Engineer: The target is an FMN-binding domain protein from Ilyobacter, possibly a single domain of it, and the binder is a nanobody.

Target sequence: MKKILIGIFVISSLAFGKLQDGKYYVEAEKAEWGWKPFTYMVVKNSEIIEVKHDRKNKKGEIATKDKKYNQSMAKKQGIGIKDAVSKLERDFMKSKDIEEIDSIAGATSTSKEFKAMMRYLVHKAEKGQSGQYKIPNKELK

Starting nanobody: QVQLQESGGGLVQAGGSLRLSCAASGNSISDLYVGWYRQAPGKEREFVAAINIDGNTYYADSVKGRFTISRDNAKNTVYLQMNSLKPEDTAVYYCASLLTGYWGQGTQVTVSS

This is the structural model for those sequences.
């Protein structure tokens, strides 16, 4: 009986990380270079059904939809924020495990922001604490 | 999984040309977002050129007009044509599949004055 009921394995497979339904949002406390990263997550029926990560400026404009932002980033780093975010979101939705998500070459800051914010929101969802949050910029680095 | 192999590096005089190749295996090159990066001794790795899945190209300002990135789907290869080479172009050149995180091993380019 003890061999069959390895408590750590059974506990980790049964109930840890059950997500509570709700909407979860986090943004950086301060903009950097006029843009503030944010992430939004929706849980329904204990499953993550939507994730959006982006950056916004004070006018509410969205970096993934801003042609100049994407072109400038691609010229400096090899890839724009639209393509990087799309890949990160798709990979997360496939695995549902933020620790399995590879960073995007040429988009290291975007990858770190995404991972930090997703860890934050998953933690909130495990506690049923839906809502809107702010996170210090140093936690995104 | 995707593997990338660079070739075509070497020693060349300033003003000369080289063509680097990045051959892919384990995936079709047409499904990859490929970038070239370079690193000189004691310096950080810097972006050179990229070609996205849709065929759009991007260049660092330091190489624009001298370097051309292209893709040959039949040979499963991305090329970097480097013209008008300068001593400042001396570096190890890496290709990367940016959306998968795979990097080649690098090929040395040395431009003598």
């Amino acid at each position: 009986m003890k061999k069959i009921l390895i408590g750590i394995f059974v506990i980790s497979s049964l109930a840890f990380g059950k997500l509570q339904d709700g909407k979860y949002y986090v943004e950086a406390e301060k903009a950097e270079w006029g843009w503030k990263p944010f992430t939004y997550m929706v849980v329904k029926n204990s499953e993550i059904i939507e994730v959006k990560h982006d950056r916004k400026n004070k006018k509410g404009e969205i970096a993934t939809k801003d042609k100049k932002y994407n072109q400038s980033m691609a010229k400096k780093q090899g890839i724009g924020i639209k393509d990087a975010v799309s890949k990160l979101e798709r990979d997360f939705m496939k695995s549902k495990d933020i620790e399995e998500i590879d960073s995007i070459a040429g988009a290291t800051s975007t990858s770190k922001e995404f991972k930090a914010m997703m860890r934050y929101l998953v933690h909130k969802a495990e506690k049923g604490q839906s809502g809107q949050y702010k996170i210090p910029n140093k936690e995104l680095k | 999984q995707v593997q990338l192999q660079e070739s075509g590096g070497g020693l060349v005089q300033a003003g000369g040309s080289l063509r680097l190749s990045c051959a892919a295996s384990g995936n079709s090159i047409s499904d990859l977002y490929v970038g070239w990066y370079r690193q000189a001794p004691g310096k950080e790795r810097e972006f050179v050129a990229a070609i996205n899945i849709d065929g759009n190209t991007y260049y660092a300002d330091s190489v624009k007009g001298r370097f051309t990135i292209s893709r040959d789907n039949a040979k499963n290869t991305v090329y970097l044509q480097m013209n008008s080479l300068k001593p400042e172009d001396t570096a190890v050149y890496y290709c990367a599949s940016l959306l998968t995180g795979y990097w080649g091993q690098g090929t040395q380019v040395t431009v003598s004055s």

Where do they meet?

Analyst: The site combines helical residues with two target loops, G78–I79 and the stretch around A105. Numbering runs sequentially along each chain, without an antibody scheme. All structures and binding outcomes here are computed predictions, not measurements.

On the binder, Y33 and Y37 hydrogen bond to the backbone of target G78 and Q77, respectively. Binder F47 lies across target K75 through G78, while CDR3 reaches target I79, K87 and A105.

Engineer: How does a variant with Y58R in CDR2 and L98F and L99F in CDR3 fare?

Analyst: It comes out far behind the starting design in the prediction. Originally, binder Y58 rests on target A74, L98 on target A105, and L99 on target I79 and K87. The variant has no reliable placement, so I can't separate the added charge from the bulkier rings.

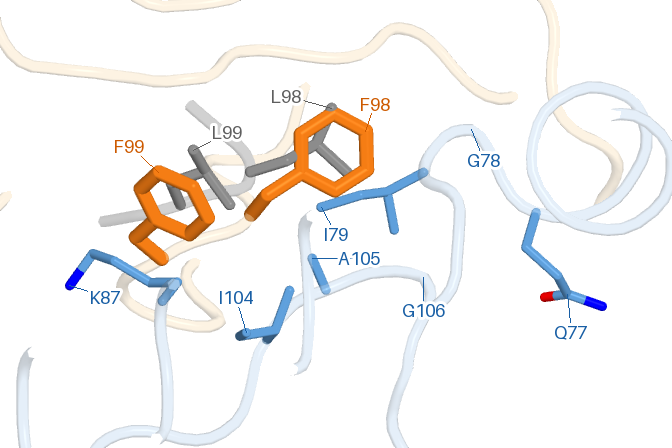
Binder changes L98F and L99F near target I79, K87 and A105, with old side chains gray, new ones orange and target residues blue. Here and below, any dashes link polar atoms that lie close in one sampled model; a bond that most other predictions lack is treated as absent in the text.

Engineer: What about L98K alone?

Analyst: That change is predicted to be strongly deleterious. Leucine meets the methyl group of target A105, whereas lysine yields no dependable pose. A charge is probably costly against this nonpolar spot.

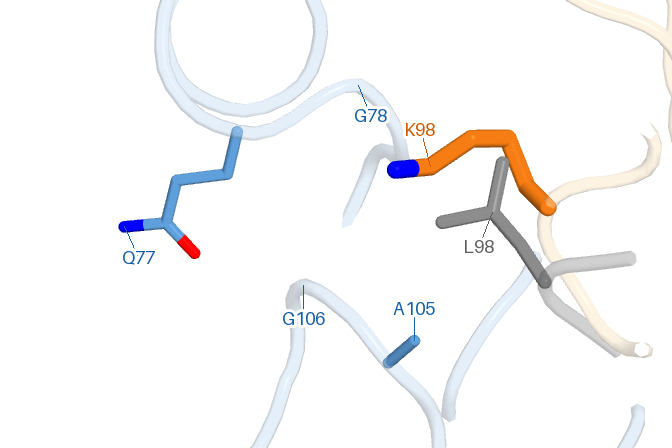
Binder L98K beside target Q77, G78, A105 and G106.

Engineer: And Y59F in CDR2, together with L98D and L99S?

Analyst: This variant badly underperforms the start in silico. Binder Y59 only grazes target K75, while the leucines cover target A105, I79 and K87. Making both short and polar plausibly removes useful hydrophobic packing, though the new arrangement is uncertain and no change is isolated.

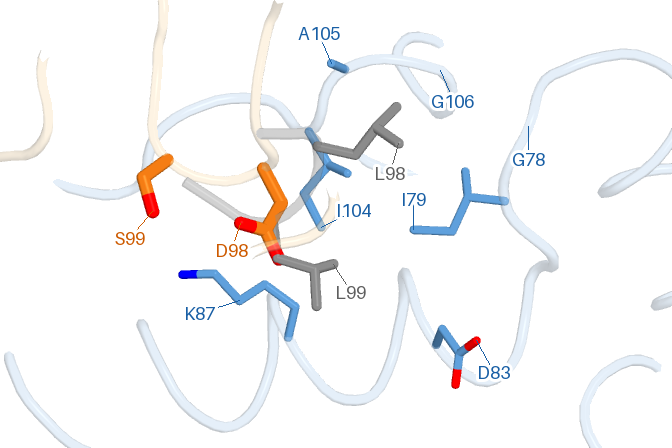
Binder L98D and L99S near target I79, K87 and A105.

Engineer: What happens with S28T in CDR1 and G101N in CDR3?

Analyst: The pair comes out far ahead in the prediction and becomes the running best. Binder position 28 has no consistent target contact either way. Neither does G101, but N101 rests against target S103 and A105, and binder L98 gains contact with target G78. Asparagine may add surface and steady a flexible loop, although its effect isn't separated from that of S28T.

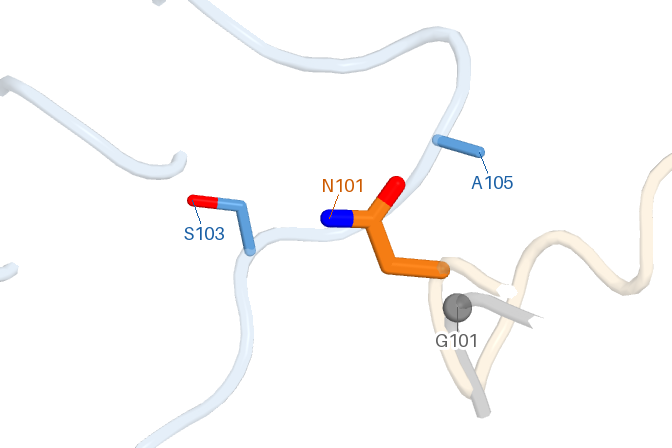
Binder G101N beside target S103 and A105.

Engineer: Building on that, what do L98E and N101D do?

Analyst: Together they are predicted to be highly deleterious. In the running best, binder L98 touches target G78, I79 and A105 and shares a backbone hydrogen bond with A105, while binder N101 lies against the same loop. With two acids, no convincing complex emerges, perhaps because carboxylates would shed water there without adequate compensation.

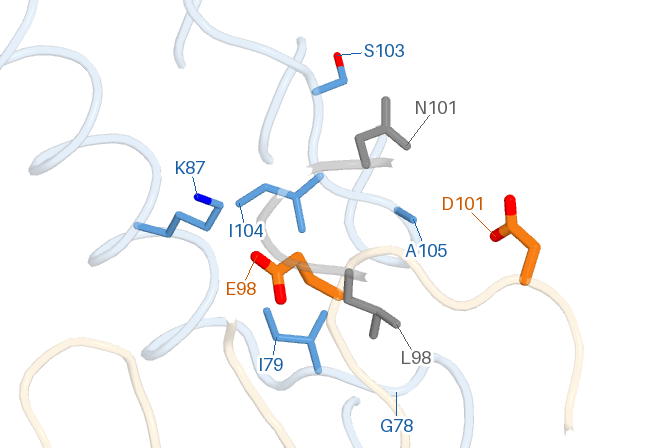
Binder L98E and N101D near target G78, I79, S103 and A105.

Engineer: How about L99F by itself?

Analyst: It outperforms the running best in silico and is carried forward. Binder L99 touches target K87 and I104, with a hydrogen bond from its backbone to K87. Phenylalanine loses that bond but keeps both packing partners and adds target I79. The larger ring seems to span the two isoleucines and the lysine's hydrocarbon stem more fully.

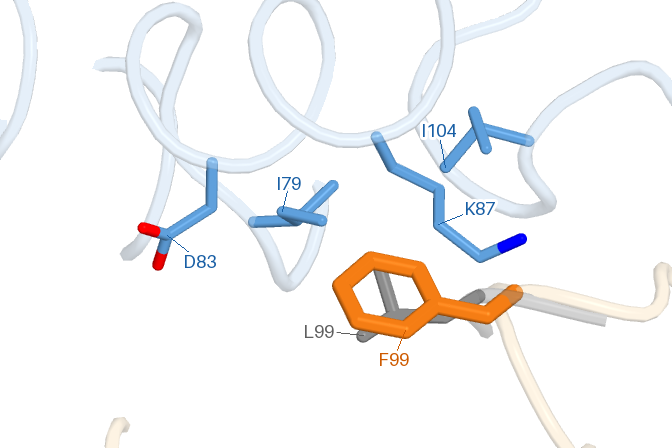
Binder L99F among target I79, D83, K87 and I104.

Engineer: Suppose we add S30A, N56S and T100N, one in each CDR?

Analyst: That combination is predicted to be beneficial, so all three join the running best. Binder positions 30 and 56 make no lasting target contact before or after. T100 skims target D102, and N100 skims target S103 as well. Elsewhere, the unchanged binder N52 gains a hydrogen bond to target D83. The benefit may therefore be indirect, and the contacts don't reveal which change produces it.

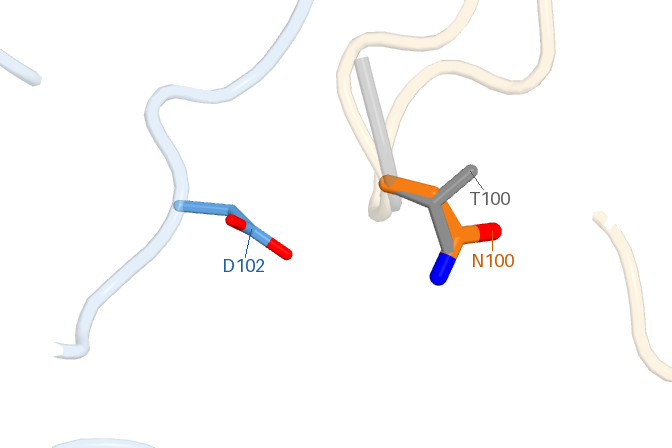
Binder T100N beside target D102.

Engineer: What follows from Y33F in CDR1, combined with F99L?

Analyst: In the prediction, it falls far behind the running best. Binder F33 still touches target I79 and adds D83, but lacks the hydroxyl that bonds to the backbone of target G78. Binder L99 regains its backbone bond to target K87 while losing I79. Both losses may matter, since leucine already trails phenylalanine at this position.

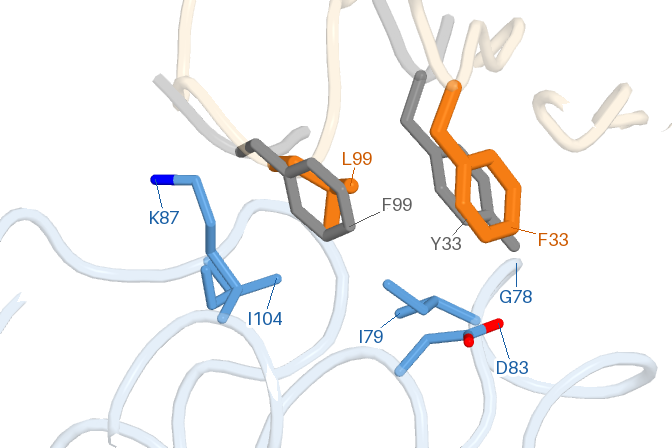
Binder Y33F and F99L near target G78, I79, D83 and K87.

Engineer: And Y33L on its own?

Analyst: It underperforms by a wide margin in silico. Tyrosine bonds to target G78 and leans on I79, while the leucine variant can't be placed with confidence. Hydrophobicity alone appears insufficient without the ring's reach and polar tip.

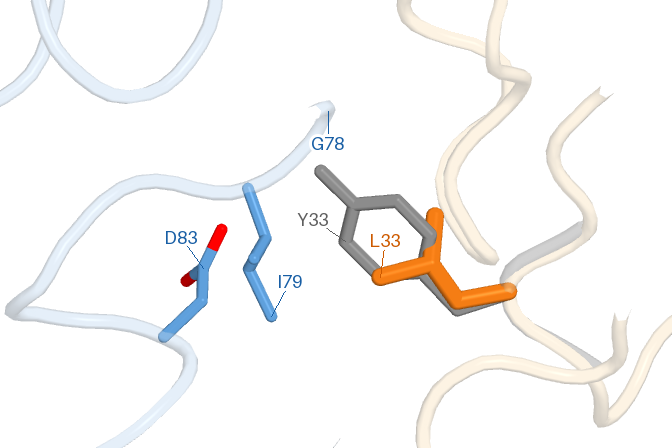
Binder Y33L beside target G78, I79 and D83.

Engineer: What about Y33N and Y59D, plus S97K in CDR3?

Analyst: The set is predicted to be strongly deleterious, with no trustworthy pose. Binder Y59 and S97 only brush target K75 and A105, respectively. Asparagine is probably too short to reproduce tyrosine's bond to target G78, but either new charge could also contribute.

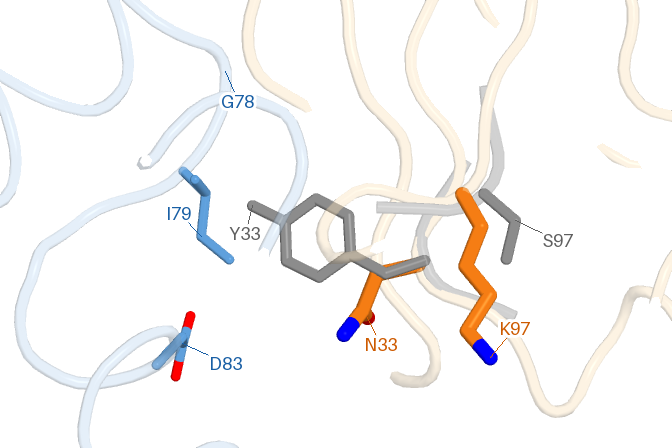
Binder Y33N and S97K, overlaid on the earlier design's pose, near target G78, I79 and D83.

Engineer: How does CDR3 respond to F99G and N101G?

Analyst: That variant comes out well behind in the prediction. The side chains that meet target I79, K87, I104 and S103 disappear, and the binder's position becomes uncertain. Two glycines likely both strip away packing and loosen the loop.

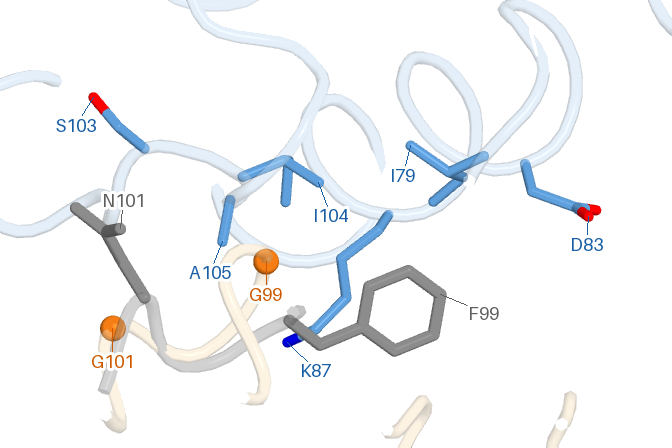
Binder F99G and N101G, overlaid on the earlier design's pose, near target I79, K87, S103 and I104.

Engineer: What do Y33H and L98I give?

Analyst: They greatly underperform the running best in silico. Yet binder H33 keeps the bond to target G78 and contact with I79, and binder I98 retains target I79 and A105, backbone bond included. Binder F99 gains target D83, while binder Y37 stops packing against target Q77. A smaller ring and different branching might shift the fit, but these contacts don't explain so large a drop.

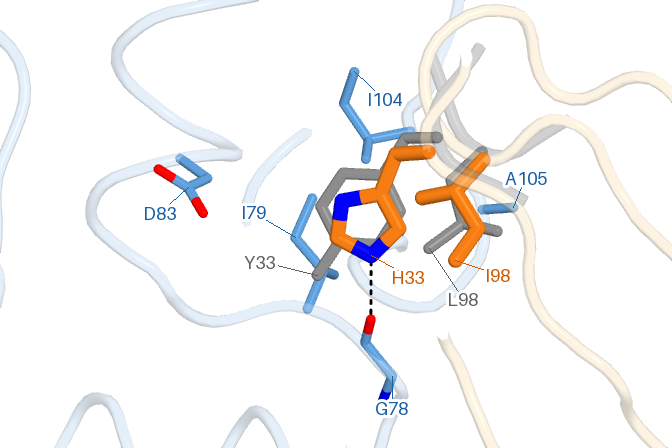
Binder Y33H and L98I near target G78, I79 and A105.

Engineer: And A50Q in CDR2 with N100Y?

Analyst: The predicted effect is severely deleterious. Binder A50 sits against target G78, while binder N100 only grazes target D102 and S103. No reliable arrangement appears with the larger residues. Glutamine may crowd the close approach to glycine, though the tyrosine could also be responsible.

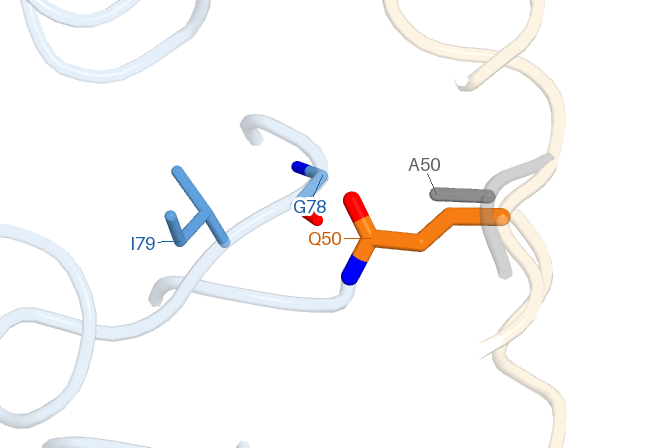
Binder A50Q, overlaid on the earlier design's pose, beside target G78 and I79.

Engineer: What does L98F do as a single change?

Analyst: It lands far behind the running best in the prediction. Phenylalanine preserves leucine's contacts with target I79 and A105, including the backbone bond, and adds G78. Binder Y33 and F99 both gain target D83, but binder Y37 again loses its packing against target Q77. The ring may nudge the framework out of register, so extra contacts need not mean a better fit.

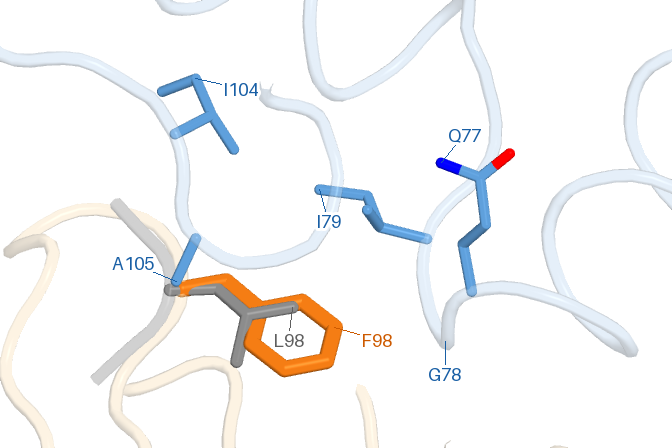
Binder L98F among target Q77, G78, I79 and A105.

Engineer: How about L98H with F99N?

Analyst: In silico, the pair underperforms heavily. The existing residues cover target I79, A105, K87 and I104, and their replacements leave no clear binding mode. More polar side chains presumably suit this largely hydrocarbon surface poorly.

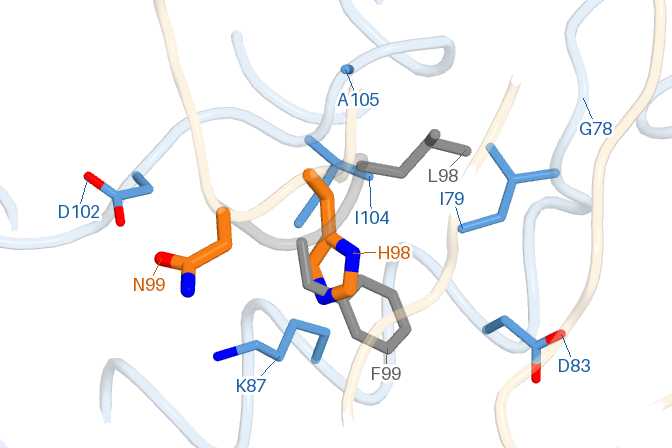
Binder L98H and F99N, overlaid on the earlier design's pose, near target I79, K87, I104 and A105.

Engineer: And Y33P?

Analyst: Proline is predicted to be very deleterious, and its variant has no dependable placement. It can't supply tyrosine's hydrogen bond to target G78 or an aromatic face for I79, and it may also distort the binder's backbone.

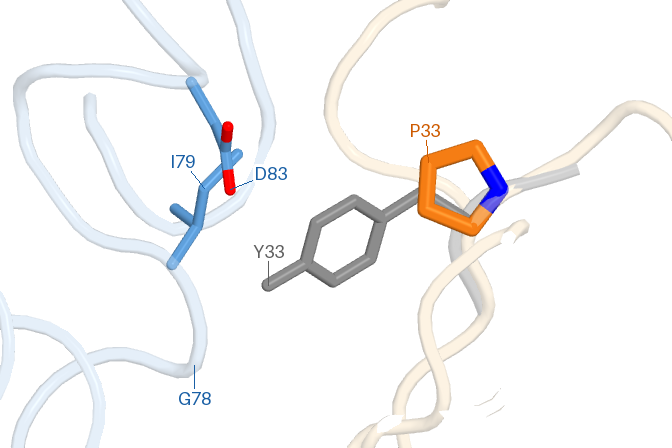
Binder Y33P beside target G78, I79 and D83.

Engineer: Which design is best overall?

Analyst: The one carrying S28T, S30A, N56S, L99F, T100N and G101N. It comes out far ahead of the start in the prediction, with a confidently modelled interface.

Final nanobody: QVQLQESGGGLVQAGGSLRLSCAASGNTIADLYVGWYRQAPGKEREFVAAINIDGSTYYADSVKGRFTISRDNAKNTVYLQMNSLKPEDTAVYYCASLFNNYWGQGTQVTVSS

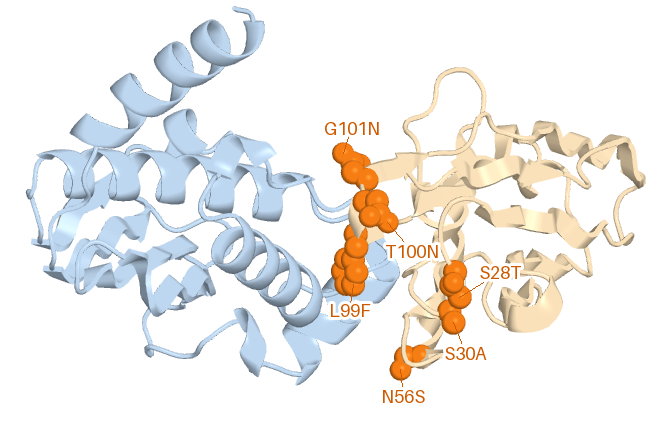
The whole final complex, with the target pale blue, the binder pale orange and side chains that differ from the start as orange spheres.

Engineer: So what does this target want from a binder?

Analyst: The predictions favor hydrogen bonds to its exposed backbone alongside closely fitted nonpolar packing. At binder position 33 they favor tyrosine, which reaches target G78 while resting on I79. At 98 they favor leucine against target I79 and A105, and at 99 phenylalanine across target I79, K87 and I104. The same leucine-to-phenylalanine swap thus has opposite effects at neighboring positions. Asparagine at 101 and a small residue at 50 also look suitable, though that evidence comes from combined changes.

Around this core, binder Y37 and N52 hydrogen bond to target Q77 and D83, and binder F47, Y58 and W103 add packing. None is varied alone, so their preferences remain open. The predictions argue against replacing Y33, enlarging L98, putting charged or polar residues at 98 and 99, or trimming the contacting side chains of CDR3 to glycine.